Q: The target is a bacterial UPF0033 domain-containing protein: MSETNDQKNILPDAEIDLGEMGCGDLIIALMKALKLLKDGQVMKVRSLDSGAQADIPSWCRMRGHVFLAGPCGENNEYYYIKKGGCT

The starting binder is a nanobody, numbered sequentially along its chain: ELQLVESGGGLVQAGGSLTVSCAASGRTFSNFALAWSRQAPGKERELVAGIFINGRTYYADTVKGRFTISRDNAKNTLYLQMNSLKPEDTAMYYCAANSWNLIILHGPYDYWGQGTQVTVSG

Folding the sequences together gives this model.
Amino acid sequence: MSETNDQKNILPDAEIDLGEMGCGDLIIALMKALKLLKDGQVMKVRSLDSGAQADIPSWCRMRGHVFLAGPCGENNEYYYIKKGGCT
Amino acid sequence: ELQLVESGGGLVQAGGSLTVSCAASGRTFSNFALAWSRQAPGKERELVAGIFINGRTYYADTVKGRFTISRDNAKNTLYLQMNSLKPEDTAMYYCAANSWNLIILHGPYDYWGQGTQVTVSG
């Protein structure tokens, strides 16, 4: 078995802590944060929102970003996104 | 408009300690994620440490265990305590802030200070 590509081995270029922010506020925060990154850079996202598990991957697919991993971490609070070429 | 002013830099011998401070004005920074970045001559600016709004911290591997970032929201001041300083720590140290809870390892922040020089002689 080759080395695992688990969440602890993903090296982020930025981290955002969204806490319990959800719904539209969560998505707006992600959009603004990803504008500060270059294509191919990785964002580590902390979110305690129960909807994030569904919303983050769906948003990545819609906007052309790559959902790398999550939820992970001790409290299932971390998500990793790679910025794609956006629309 | 948030304005950031660093202070506390200076010359220190290797193995020594130094605290740099960043005073914020114009707005309170309690709703900002804060960071210290540094830039040595001929090198790219690098994130040294960050602190989220809730107090969670981030440290670059090169300073982990030696440096401590902290914030005092009542005094509108960010601190970096630097222990066990090495000549490699010589750099201009910049205070940085984002208007929301974002720490960037490589890239711009919404607000920057003008920097304070830390020089570590061996």

A: Every structure and outcome here comes from computation, not measurement.

Q: True or false: histidine in place of the binder's Phe52 strengthens binding.

A: False; predicted binding gets weaker. Phe52, in CDR2, rests against the target strand formed by Glu15, Ile16 and Asp17. The variant has no reliable pose, but a smaller, more polar ring may cover that strand less well.

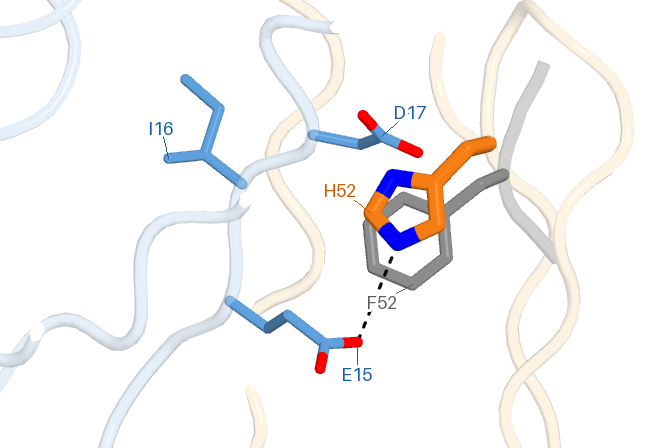
Histidine in place of Phe52 beside target Glu15, Ile16 and Asp17, with the old side chain gray, the new one orange and target residues blue. Throughout, dashed lines are the polar contacts of just the one model drawn; a bond that most other predictions lack is treated as absent in the text.

Q: Is lysine in place of Phe52 expected to increase affinity?

A: No; a large decrease is expected, with no dependable pose. Although target Glu15 and Asp17 are acidic, a positive charge apparently cannot replace the ring's flat packing surface.

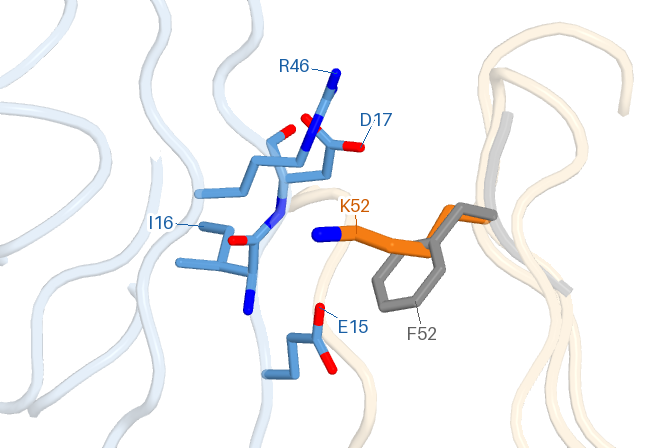
Lysine in place of Phe52, laid onto the earlier pose, with target Glu15, Ile16, Asp17 and Arg46.

Q: Should I prioritize phenylalanine in place of Asn101?

A: No; predicted binding falls. Asn101, in CDR3, lies against target Asp17 and hydrogen-bonds to its backbone. The variant's placement is uncertain, but phenylalanine adds bulk and lacks the amide that probably supports this pairing.

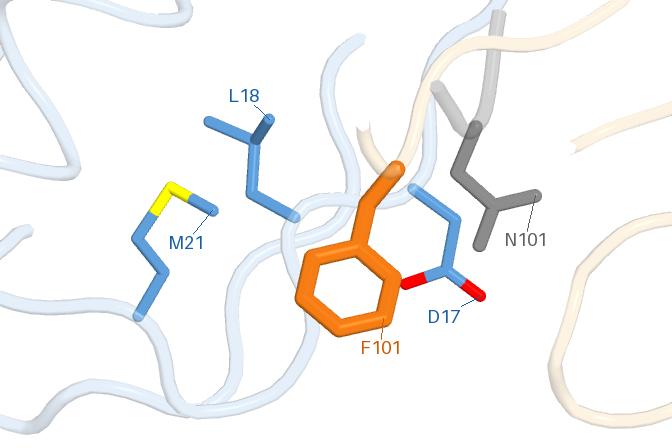
Phenylalanine in place of Asn101, near target Asp17, Leu18 and Met21.

Q: Can lysine in place of Leu102, with leucine in place of Ile103, be regarded as beneficial?

A: No, the pair is predicted to be very detrimental. In CDR3, Leu102 nestles among target Ile16, Ala33 and Met43, while Ile103 pairs backbones with target Glu15. No trustworthy pose emerges. Charge in that hydrophobic patch could be costly, though neither edit is isolated.

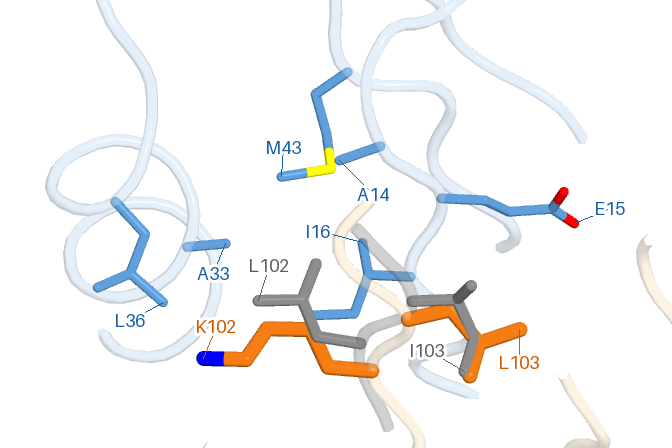
Lysine in place of Leu102 and leucine in place of Ile103, near target Glu15, Ile16, Ala33 and Met43.

Q: True or false: arginine in place of Leu102 strengthens binding.

A: False; predicted binding is essentially unchanged, so leucine stays. The pose shifts: arginine bonds to target Asp17's backbone and touches target Met21, while binder Ile103 picks up target Ala14, Leu36 and Met43. These gains may offset losing Asn101's bonds to target Asp17 and Arg56's salt bridge to target Glu15.

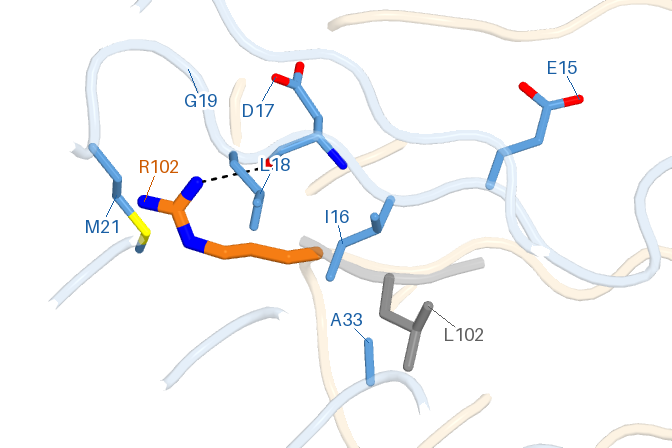
Arginine in place of Leu102, near target Ile16, Asp17, Met21 and Ala33.

Q: Is tyrosine in place of Ile103 expected to raise affinity?

A: No; a large drop is expected, and the pose is unresolved. Ile103's backbone bond to target Glu15 doesn't itself explain this. Perhaps beta-branched isoleucine helps hold the extended shape that pairing needs.

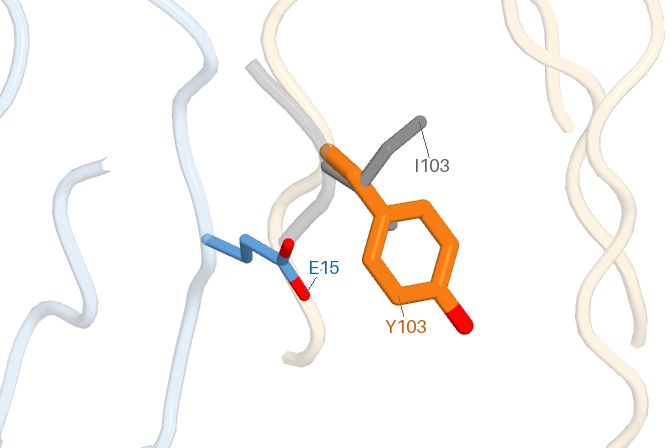
Tyrosine in place of Ile103, beside target Glu15.

Q: Should I prioritize leucine in place of both Asn101 and Ile104?

A: No; computed binding falls, without a settled pose. Asn101 bonds to target Asp17, and Ile104, also in CDR3, fits against target Ala14 and Leu36. The lost amide, the altered branching or both could be responsible.

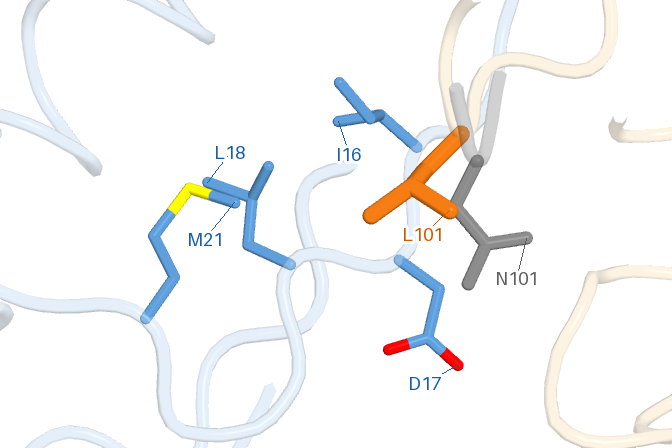
Leucine in place of Asn101, near target Ile16, Asp17, Leu18 and Met21.

Q: Is leucine in place of Arg56, with tyrosine in place of Ile104, beneficial?

A: No, it is modelled as strongly detrimental. Arg56, in CDR2, forms salt bridges with target Glu15 and Asp17 and a hydrogen bond with target Tyr78. Leucine's side chain can do neither, and tyrosine might crowd target Ala14 and Leu36, though no reliable pose confirms this.

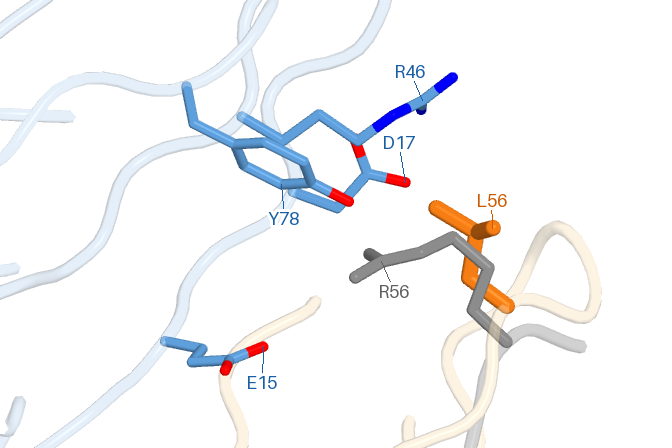
Leucine in place of Arg56, near target Glu15, Asp17, Arg46 and Tyr78.

Q: True or false: isoleucine in place of Phe52, with valine in place of Ile104, strengthens binding.

A: False; predicted binding weakens, and the new contacts are uncertain. Both side chains stay hydrophobic but shrink, possibly loosening the fit at target Glu15 to Asp17, or at target Ala14 and Leu36.

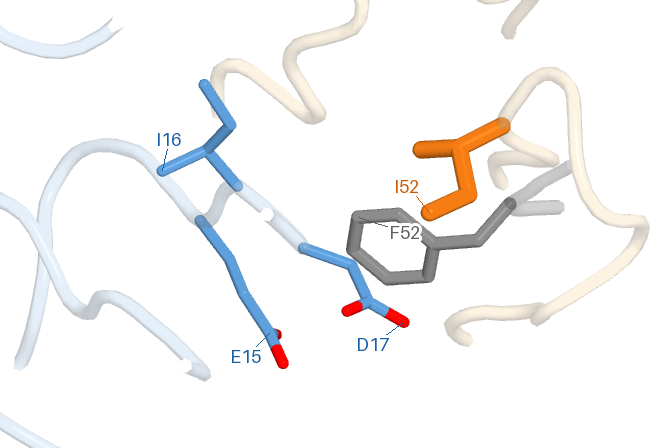
Isoleucine in place of Phe52, beside target Glu15, Ile16 and Asp17.

Q: Is arginine in place of Ile103 expected to increase affinity?

A: No; a decrease is expected, with no convincing pose. Arginine could attract target Glu15, this position's backbone partner, but like tyrosine it gives up the beta-branching that may favor a strand.

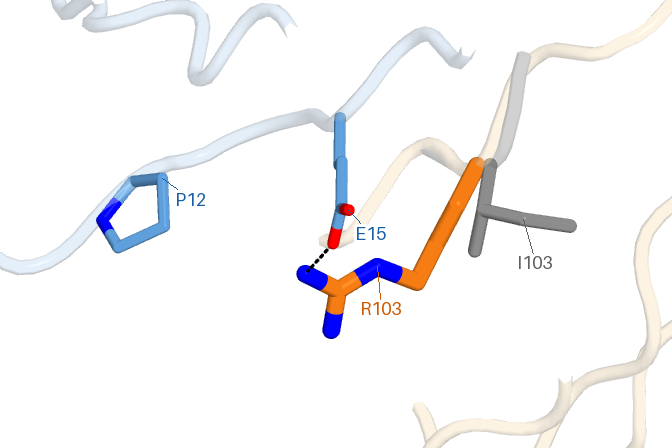
Arginine in place of Ile103, near target Pro12 and Glu15.

Q: Should I prioritize asparagine in place of Phe52 with aspartate in place of Ile104?

A: No; predicted binding falls sharply, and the binder cannot be placed reliably. Two packing residues turn polar, and aspartate plausibly suits the target's nonpolar Ala14 and Leu36 poorly, but each edit's share is unknown.

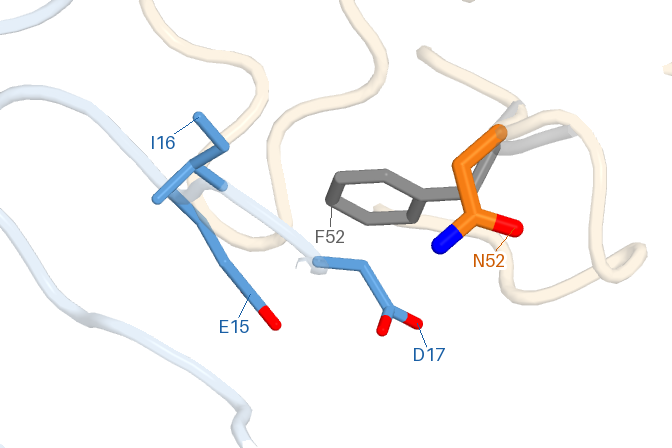
Asparagine in place of Phe52, laid onto the earlier pose, with target Glu15, Ile16 and Asp17.

Q: Can tyrosine in place of Leu102 be considered beneficial?

A: No, it is predicted to be detrimental. Its contacts are unclear, but the rigid ring may neither fit among target Ile16, Ala33 and Met43, as leucine does, nor find another arrangement, as flexible arginine does.

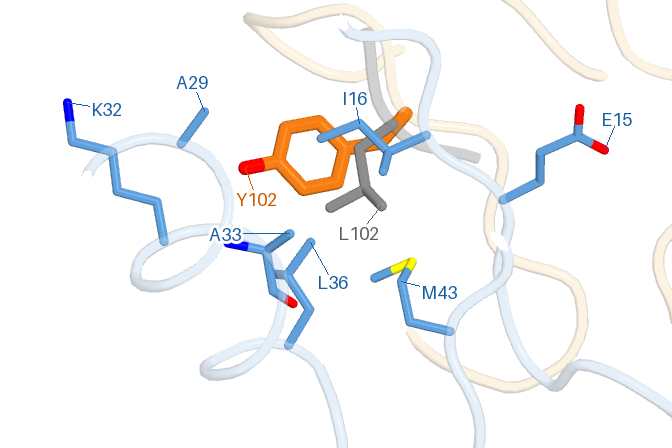
Tyrosine in place of Leu102, near target Ile16, Ala33, Leu36 and Met43.

Q: True or false: methionine in place of Asn98, with isoleucine in place of Leu105, strengthens binding.

A: True, predicted binding improves greatly, and this replaces the start as the best design so far. The contacts of these CDR3 residues don't explain why: position 98 has no steady partner before or after, and 105 keeps its packing and backbone bond with target Asp13. The pair may stabilize the loop's shape.

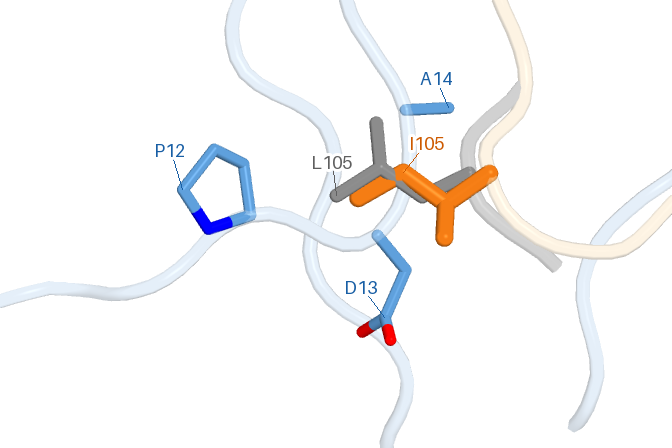
Isoleucine in place of Leu105, beside target Pro12, Asp13 and Ala14.

Q: With those edits kept, is leucine in place of Phe52, plus lysine in place of Arg56, expected to increase affinity?

A: No; a large decrease is expected. Leucine still touches target Glu15, and lysine keeps the bonds to target Glu15 and Tyr78, but both lose target Asp17. The ring and arginine's broad charged tip seem better able to span both acids.

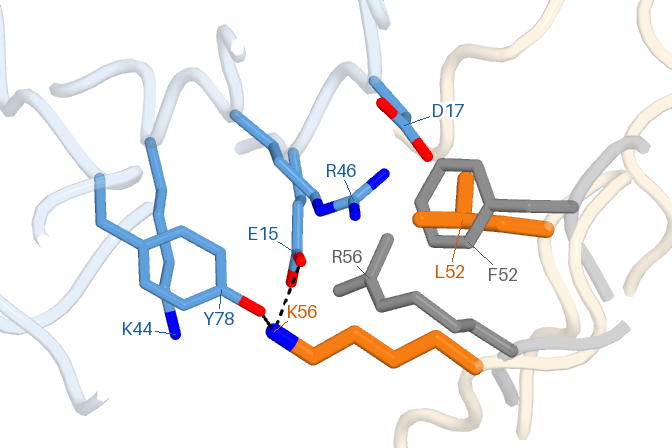
Leucine in place of Phe52 and lysine in place of Arg56, near target Glu15, Asp17 and Tyr78.

Q: Should I prioritize tyrosine in place of Phe52 with isoleucine in place of Asn101?

A: No; modelled binding falls steeply, leaving no credible pose. Both original residues meet target Asp17. The added hydroxyl or the missing amide could disturb that area, and this round cannot separate them.

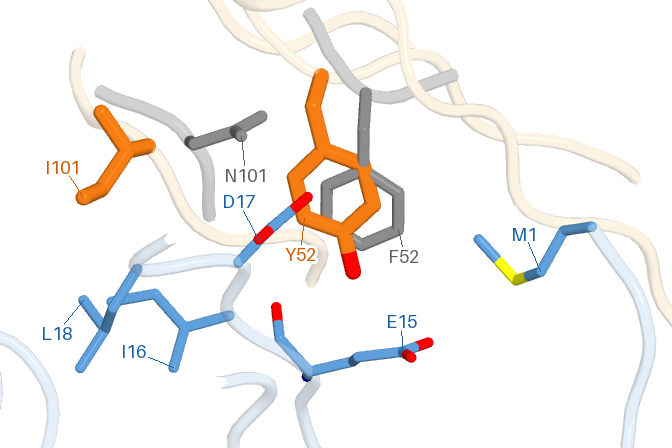
Tyrosine in place of Phe52 and isoleucine in place of Asn101, near target Glu15 through Leu18.

Q: Can asparagine in place of Phe32 be regarded as beneficial?

A: Yes, it is predicted to help, and it joins the best design so far. Neither residue at this CDR1 position steadily touches the target, so the effect is probably indirect. Binder Trp100 leaves the target helix at Ala29, Lys32 and Ala33 for target Leu18 and Met21, while Ile105 gains target Pro12.

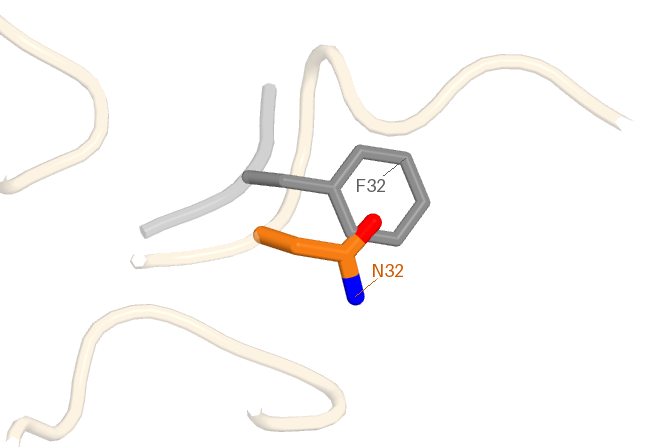
Asparagine in place of Phe32, with no target residue close enough to draw.

Q: True or false: aspartate in place of Ser99, with leucine in place of Trp100, strengthens binding.

A: True, predicted binding improves, and both CDR3 edits are kept. Position 99 has no steady contact before or after. Whereas Trp100 lies on target Ile16, Leu18 and Met21, leucine settles against target Ala29, Lys32 and Ala33. Binder Met98, Asn101 and Ile104 gain packing on target Leu36, Asp17 and Ala14 respectively, though some contacts go, including binder His106's backbone bond to target Asp13. A compact side chain may suit the helix, but neither edit alone can take the credit.

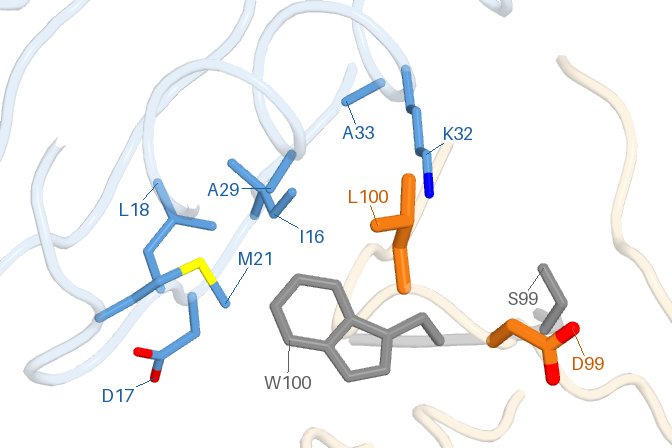
Aspartate in place of Ser99 and leucine in place of Trp100, with target Leu18, Met21, Ala29, Lys32 and Ala33.

Q: Which design is best overall?

A: The one carrying Asn32, Met98, Asp99, Leu100 and Ile105, predicted to bind far better than the start, with a confidently modelled interface: ELQLVESGGGLVQAGGSLTVSCAASGRTFSNNALAWSRQAPGKERELVAGIFINGRTYYADTVKGRFTISRDNAKNTLYLQMNSLKPEDTAMYYCAAMDLNLIIIHGPYDYWGQGTQVTVSG

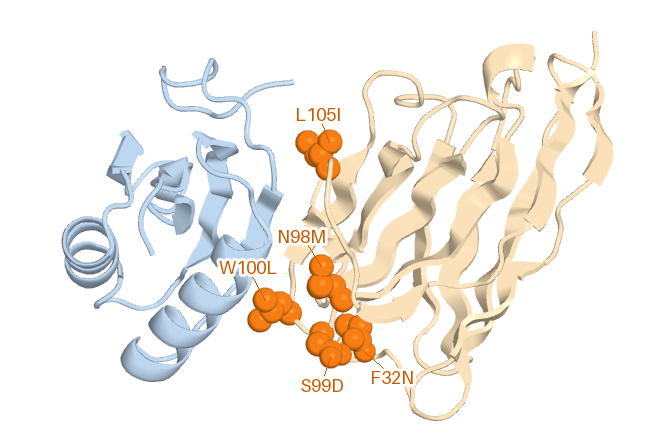
The final complex, with the target pale blue, the binder pale orange and side chains that differ from the start as orange spheres.

Q: What does this target want from a binder?

A: The predictions favor a CDR3 that pairs backbones with target Asp17, Glu15 and Asp13 through a small polar Asn101 and beta-branched Ile103 and Ile105. Medium-sized hydrophobic side chains at binder positions 98, 100, 102 and 104 cover the target's helix and adjoining strands. In CDR2, they favor phenylalanine at 52 and arginine at 56, each reaching both target Glu15 and Asp17, and away from the interface, asparagine over phenylalanine at 32.

They disfavor replacing Phe52, putting hydrophobic residues at 101, tyrosine at 102, and tyrosine or arginine at 103. Replacing Arg56 or Ile104 also looks unfavorable, though that evidence comes only from paired edits.